# Side-chain swaps in a minibinder against dynein light chain

The target was dynein light chain from Eucestoda.

Target sequence: MSSHQHNRCHGKKGSNDPCDVRAKFVSKDLHEKNETLFLEVVQTACQLYDDLVDLSTAIKQTMDEKYGPTWHVVVGPNFASHIMHEKNAFAHIKCNNLSFLIYKYG

Starting binder sequence: QPRPPAYRLNLTYPFRAGGRRARGTASIVLYADDPDVVINQPDINLRYKDGRFVLTIDEDAGMSREEALAIFGRDIPEENLTIRFRRR

The predicted pose of the binder on its target:
């Protein structure tokens, strides 16, 4: 009974797996205190949007607002990168079978 | 099994950051079987889909079509690159 009350996360097994929308780090260069926020920003965007432009725009706007300019976002099912970023301002996150690069430069 | 790369992009271009000009550098590898990738960066948005690119440039970036071709055309054949400008 109580184990089935968590509908917004779809905690039940089976067709409710969308509640397993969870962001995970592939790699990072972040202050530990900021790690949860980066995951939450990606998870929230993934819950609201499916389109890659909308996803990347929402994340970039949020990061520019919270940490100041200038943030860069790359989104796709897969890609490789070599980027220049500021210290403690880089995250490579996977969510919904998409990779997100979120980094500050400039 | 290794994926065949289709493009290696050198995203080195000037942009505005907090009223200053800065120069960002990134190298992005795209694979032939990637269906859709969006690169959302200061002043530009570059979308790769089905072997083609759409580069959208903010009108206030100060980047001309010629400059964009000089920067992005090094890595993307012009026949596969569409350049647009957007307001804001």
């Amino acid at each position: 009974m109580s184990s089935h009350q968590h509908n917004r996360c779809h905690g039940k097994k089976g067709s409710n797996d969308p509640c397993d929308v969870r962001a995970k780090f592939v790699s990072k260069d972040l202050h530990e205190k900021n790690e949860t926020l980066f995951l939450e920003v990606v998870q929230t965007a993934c819950q609201l949007y499916d389109d890659l432009v909308d996803l990347s725009t929402a994340i970039k706007q949020t990061m520019d607002e919270k940490y100041g300019p200038t943030w860069h976002v790359v989104v796709g099912p897969n890609f490789a990168s070599h980027i220049m970023h500021e210290k403690n301002a880089f995250a490579h996150i996977k969510c919904n079978n998409l990779s997100f690069l979120i980094y500050k430069y400039g | 099994q290794p994926r065949p790369p289709a493009y290696r992009l050198n995203l080195t271009y000037p942009f505005r950051a907090g009223g200053r000009r800065a120069r960002g550098t990134a190298s992005i590898v795209l694979y032939a079987d990637d269906p859709d990738v969006v690169i959302n960066q200061p002043d530009i948005n570059l979308r790769y889909k089905d072997g083609r690119f759409v580069l959208t440039i903010d009108e206030d970036a100060g980047m001309s079509r010629e400059e964009a071709l000089a920067i992005f055309g090094r890595d993307i054949p012009e026949e596969n690159l569409t350049i647009r400008f957007r307001r804001r």

All structures here were modeled, so read every effect on binding as a prediction rather than a measurement.

## Round 1: Asp34→Thr

Swapping Asp34→Thr in a binder loop greatly improved predicted binding. The aspartate had only grazed target Asn78 and Phe79, whereas threonine rested against Asn78 and hydrogen-bonded to both its side chain and its backbone. A short side chain with a hydroxyl, able to donate or accept a hydrogen bond, probably suited this target loop better than a carboxylate. The variant became the working design.

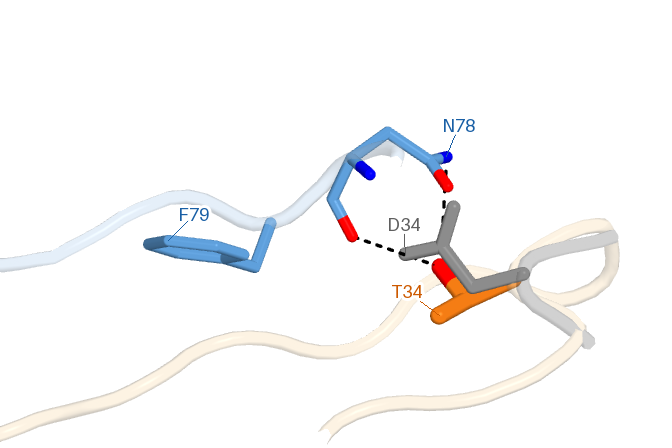
Asp34→Thr beside target Asn78 and Phe79, with the old side chain gray, the new one orange and target residues blue. These views use one predicted model apiece and draw its polar contacts as dashes; some don't hold up in repeat predictions, and the text doesn't count them.

## Round 2: Ala26→Ile and Asn45→Ile

Together, Ala26→Ile and Asn45→Ile were predicted to stabilize the complex. On the binder's second strand, Ile26 packed against target Ile83, which alanine had scarcely reached. Position 45, on the fourth strand, stayed at the fringe near target Val53. Added nonpolar contact may explain the gain, though neither swap was tested alone. Both were carried forward.

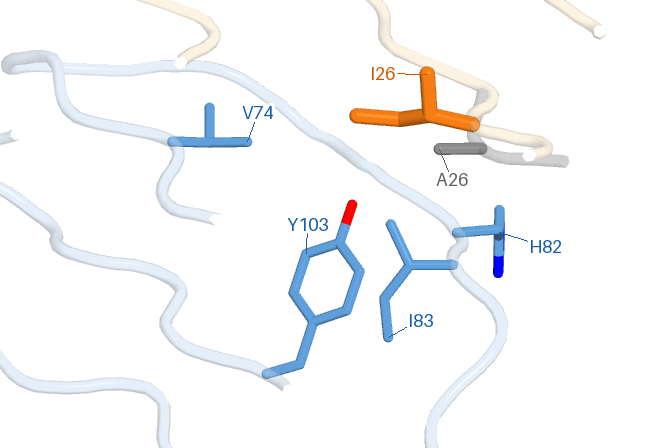
Ala26→Ile with target Val74, His82, Ile83 and Tyr103.

## Round 3: Val37→Tyr and Pro42→His

The variant with Val37→Tyr and Pro42→His was far inferior by the score and was dropped. Tyr37, on the binder's third strand, kept valine's contact with target Phe79 and added Val74, while loop residue 42 still lay against target Thr70 and His72. However, binder Phe15 lost those last two partners, and binder Ile28 lost target Phe79. Crowding by larger rings or the loss of proline's rigidity could have been responsible.

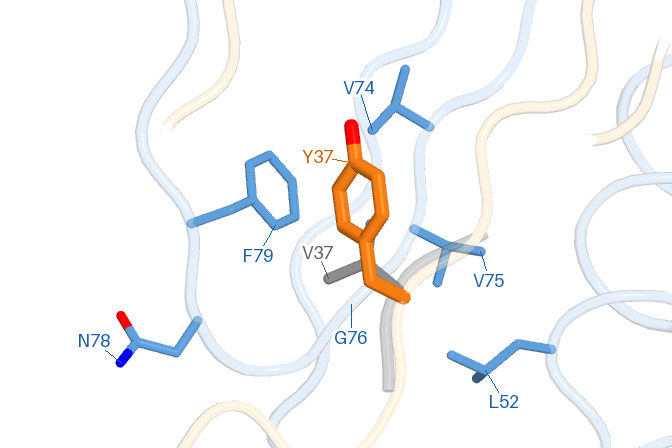
Val37→Tyr among target residues including Val74, Asn78 and Phe79.

## Round 4: Ile39→Gln

Predicted binding was essentially unchanged by Ile39→Gln. On the binder's third strand, glutamine leaned on target Val74 as isoleucine had, perhaps because its methylene groups supplied enough nonpolar surface. The working design kept Ile39.

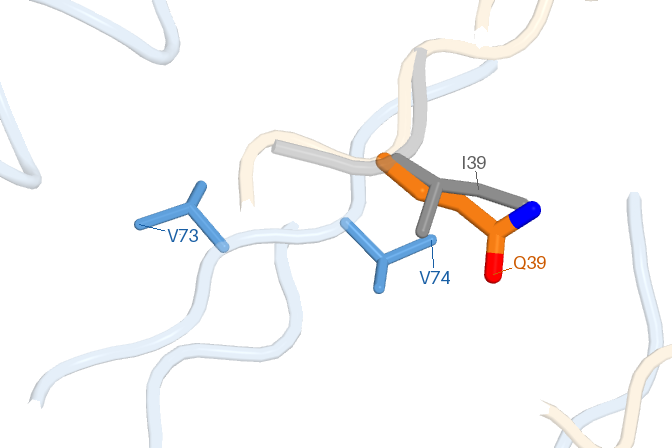
Ile39→Gln next to target Val73 and Val74.

## Round 5: Thr34→Leu

Thr34→Leu was predicted to diminish binding sharply. Leucine still touched target Asn78, but threonine's hydrogen bonds to that residue disappeared, as did the one from binder Asp33. This suggested that position 34 needed a suitable polar group as well as packing. Threonine stayed.

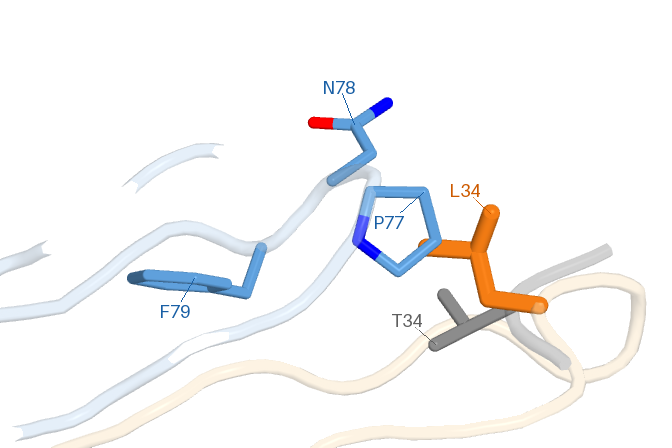
Thr34→Leu with target Pro77, Asn78 and Phe79.

## Round 6: Val29→Asn

Val29→Asn left predicted binding about the same. This second-strand binder position paired with target Ala80 through a main-chain hydrogen bond, which either residue could supply. Elsewhere, binder Tyr13 replaced Phe15 against target Thr70 and His72. The swap was not adopted.

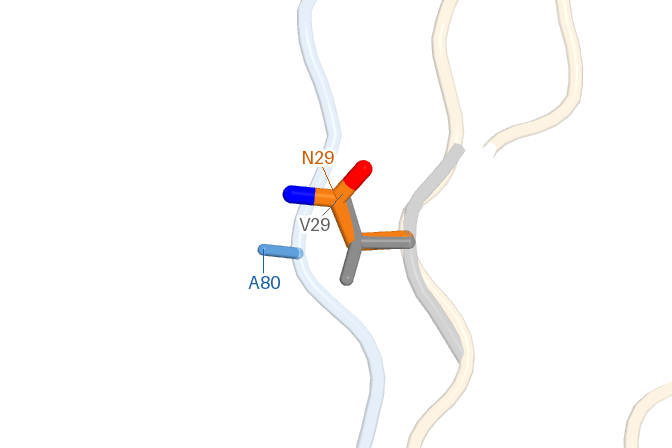
Val29→Asn beside target Ala80.

## Round 7: Gln41→Ser

With Gln41→Ser, the binder was level with the working design by the score. Serine preserved both the hydrogen bond and the packing between this third-strand position and target His72, so a shorter polar side chain apparently sufficed. Gln41 remained in the working design.

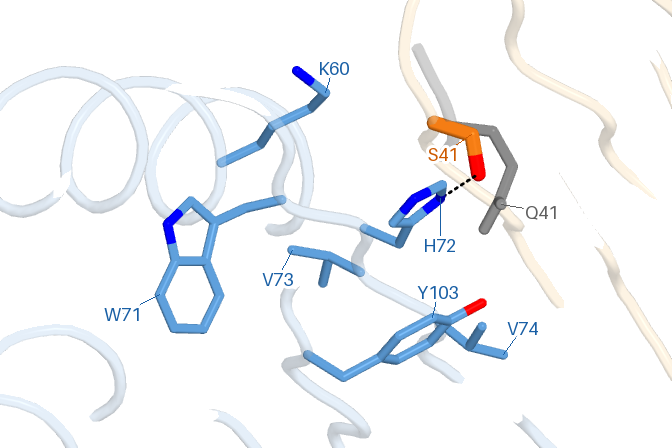
Gln41→Ser among target residues including Lys60, His72 and Tyr103.

## Round 8: Tyr31→Pro and Asn40→Ala

Combining Tyr31→Pro with Asn40→Ala was predicted to destabilize the complex severely. On the binder's second strand, proline kept tyrosine's contact with target Asn78 but lost Phe79. On the third, alanine retained the backbone bond to target Val73 but gave up asparagine's hydrogen bonds to Ser56 and Thr57 in the target helix. Either loss could have mattered, and proline, lacking a backbone NH, generally fits strands poorly. Neither swap was kept.

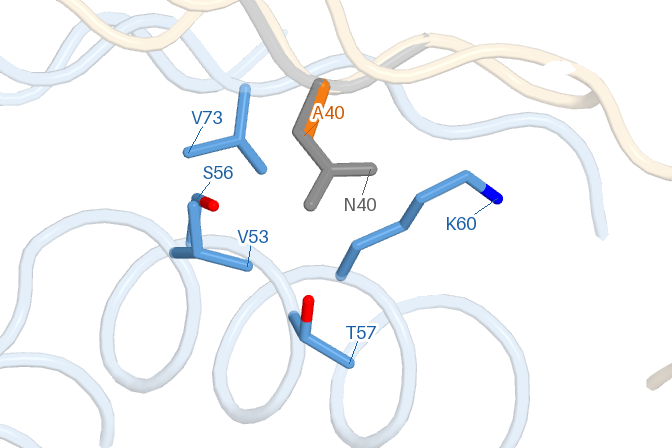
Asn40→Ala with target Val53, Ser56, Thr57, Lys60 and Val73.

## Round 9: Ser27→Leu and Leu30→Val

The second-strand swaps Ser27→Leu and Leu30→Val made little difference to predicted binding. Binder Leu27 kept the backbone bond to target His82 and added packing there, while position 30 lost its faint touch on target Phe79. Some hydrogen bonding from the binder loop to target Asn78 also lapsed, so gains and losses may have balanced. The working design stood.

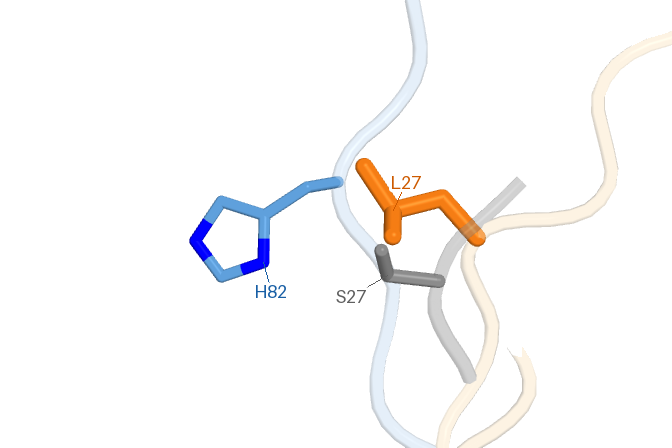
Ser27→Leu next to target His82.

## Round 10: Val38→Phe and Gln41→His

Val38→Phe with Gln41→His greatly reduced predicted binding, and both were discarded. Binder Val38 had nestled against target Leu52 and Val53, and binder Gln41 had hydrogen-bonded to target His72. The variant could not be placed reliably on the target, leaving no new contacts to interpret. Phenylalanine may have been too bulky beside the helix, but histidine could also have contributed.

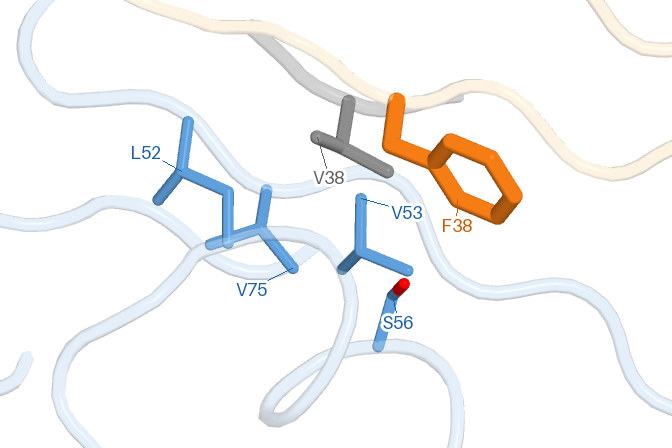
Val38→Phe with target Leu52, Val53, Ser56 and Val75.

## Round 11: Asn40→Ala

On its own, Asn40→Ala reduced predicted binding. The backbone bond to target Val73 again survived while the bonds to target Ser56 and Thr57 vanished, suggesting that the side-chain amide helped tie the binder strand to the helix. The penalty was smaller than in round 8, which implied that Tyr31→Pro had added harm there. The binder kept Asn40.

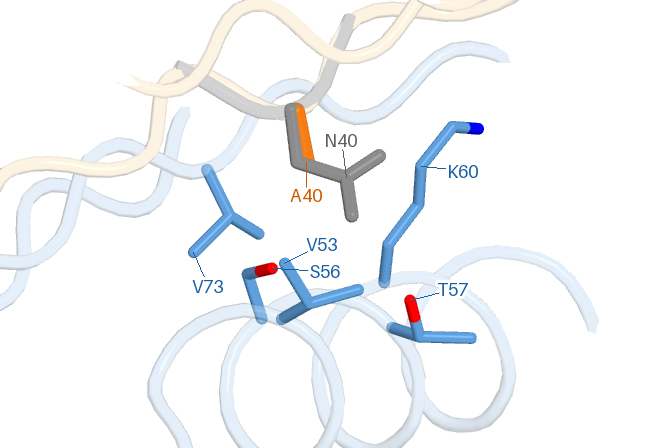
Asn40→Ala near target residues including Ser56, Thr57 and Val73.

## Round 12: Arg47→Met

Arg47→Met proved far inferior by the score. From the binder's fourth strand, arginine had formed a salt bridge with target Asp51 and lain against Val53. Uncharged methionine lost the bridge and only brushed that valine, and some contacts with target Asn78 and Phe79 went too. The charge pair seemed to be an anchor, and arginine was retained.

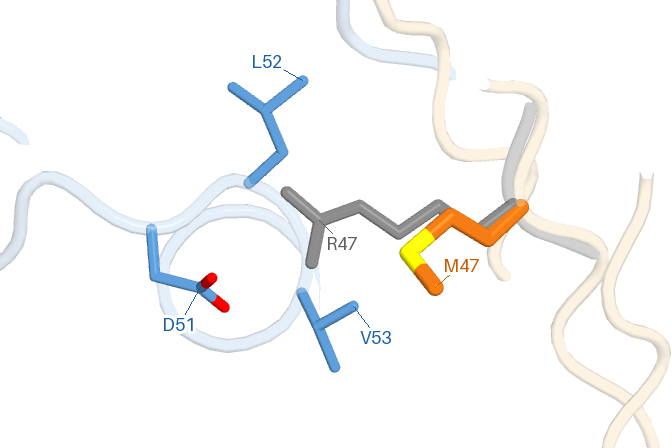
Arg47→Met beside target Asp51, Leu52 and Val53.

## Round 13: Val38→Asp

Val38→Asp was predicted to destabilize the complex strongly. Aspartate kept valine's contacts with target Leu52 and Val53 and its backbone bond to Val75, even adding a hydrogen bond to target Ser56, so contacts alone did not explain the drop. A likely cost was stripping water from a charged group to set it against nonpolar side chains. Valine stayed.

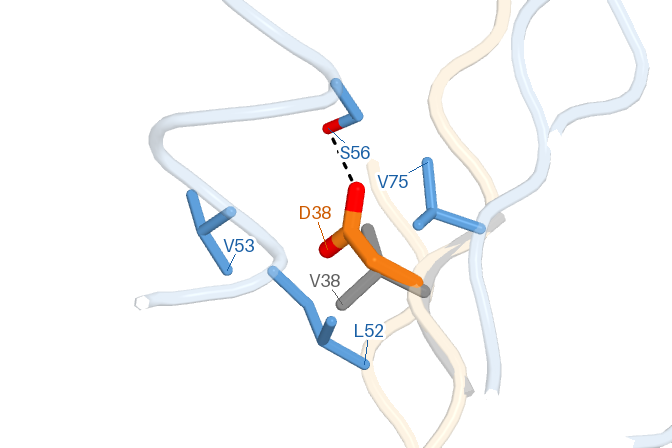
Val38→Asp with target Leu52, Val53, Ser56 and Val75.

## Round 14: Arg23→Ala

After Arg23→Ala, predicted binding was effectively unchanged. Both residues at this second-strand position merely skimmed target Tyr105. Unlike binder Arg47, this arginine had no salt bridge with the target to lose, which may be why it was dispensable. The swap was not carried forward.

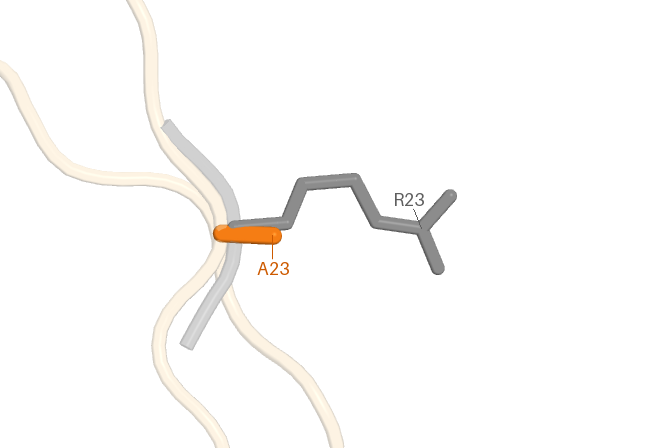
Arg23→Ala, with no target residue near enough to be drawn.

## Round 15: Tyr31→Phe and Asp33→Ser

The pair Tyr31→Phe and Asp33→Ser roughly tied with the working design by the score. Binder Phe31 lost tyrosine's packing with target Asn78 but held on to Phe79, and in the binder loop Ser33 hydrogen-bonded to target Asn78 as aspartate had. Preserving a ring and a small polar group appeared to be enough. Neither swap was adopted.

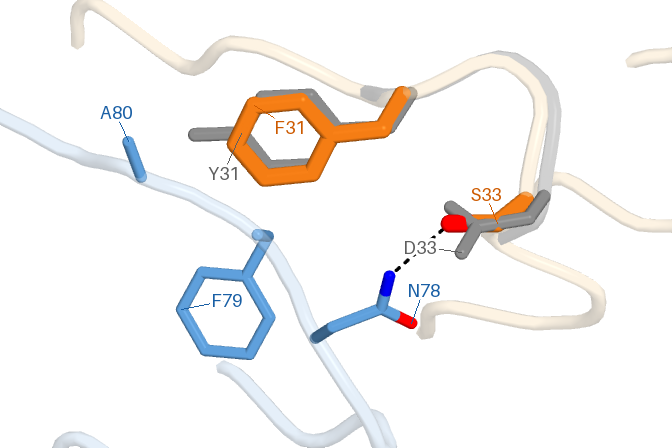
Tyr31→Phe and Asp33→Ser with target Asn78, Phe79 and Ala80.

## Round 16: Val29→Met

Val29→Met was predicted neither to boost nor to diminish binding appreciably. Methionine maintained the main-chain bond to target Ala80 and added packing on it, while binder Tyr13 again took over contacts from Phe15. Alongside round 6, this suggested that position 29 contributed mainly through its backbone. The working design kept valine.

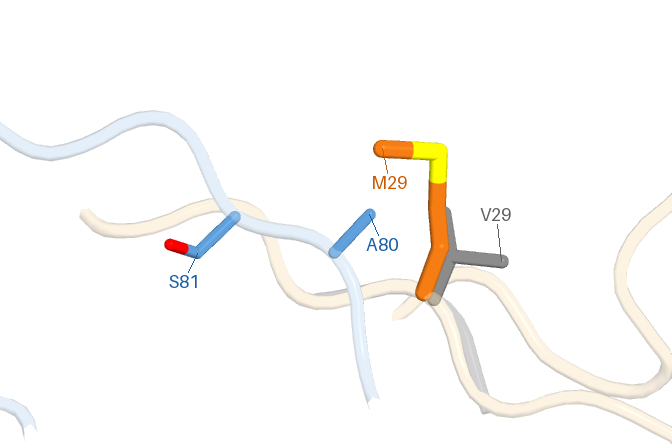
Val29→Met beside target Ala80 and Ser81.

## Round 17: Ile44→Phe

Ile44→Phe was predicted to boost binding and entered the working design. Neither residue at this fourth-strand position touched the target consistently, so direct contacts did not explain the gain. The ring might have improved packing within the binder itself.

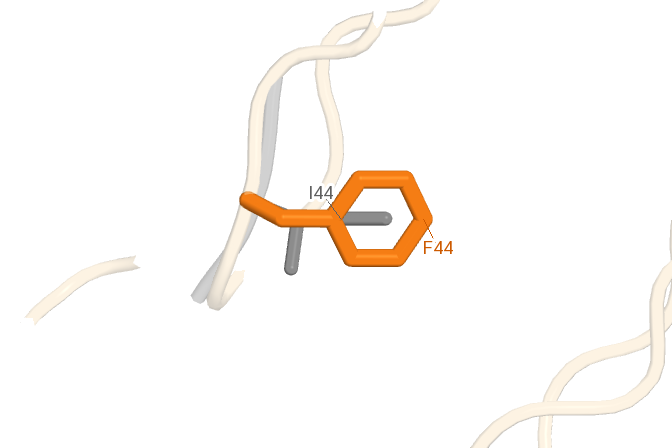
Ile44→Phe, with no target residue close enough to show.

## The final design and what the target favors

The best design carried Ala26→Ile, Asp34→Thr, Ile44→Phe and Asn45→Ile. It was far superior to the start by the score, and its interface was modeled with confidence.

Final sequence: QPRPPAYRLNLTYPFRAGGRRARGTISIVLYADTPDVVINQPDFILRYKDGRFVLTIDEDAGMSREEALAIFGRDIPEENLTIRFRRR

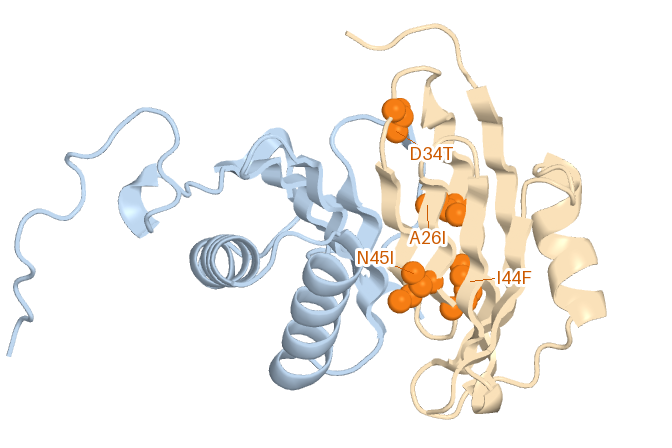
The whole final complex, with the target pale blue, the binder pale orange and side chains that differ from the start as orange spheres.

The predictions favored a binder that paired its backbone with the target's strands, joining binder positions 27 and 29 to target His82 and Ala80, and positions 38 and 40 to target Val75 and Val73. On that framework, the clearest preferences were a small hydroxyl-bearing threonine at 34 for target Asn78, a compact nonpolar valine at 38 for target Leu52 and Val53, an amide at 40 for target Ser56 and Thr57, and a positive charge at 47 for target Asp51.

Phenylalanine was also favored at binder position 44, apparently indirectly. Support for isoleucines at 26 and 45, and for an aromatic ring at 31 against target Phe79, came only from paired swaps. Binder positions 23, 29 and 39 tolerated the replacements tried, and 41 accepted serine.

The predictions argued against putting a negative charge at binder position 38 or trading the polar groups at 34, 40 and 47 for nonpolar ones. Less certainly, they disfavored proline at 31 and rings introduced together at 37 and 42 or at 38 and 41. Extra contacts did not reliably improve predicted binding, and matching each side chain's chemistry to its patch of the target seemed to matter more.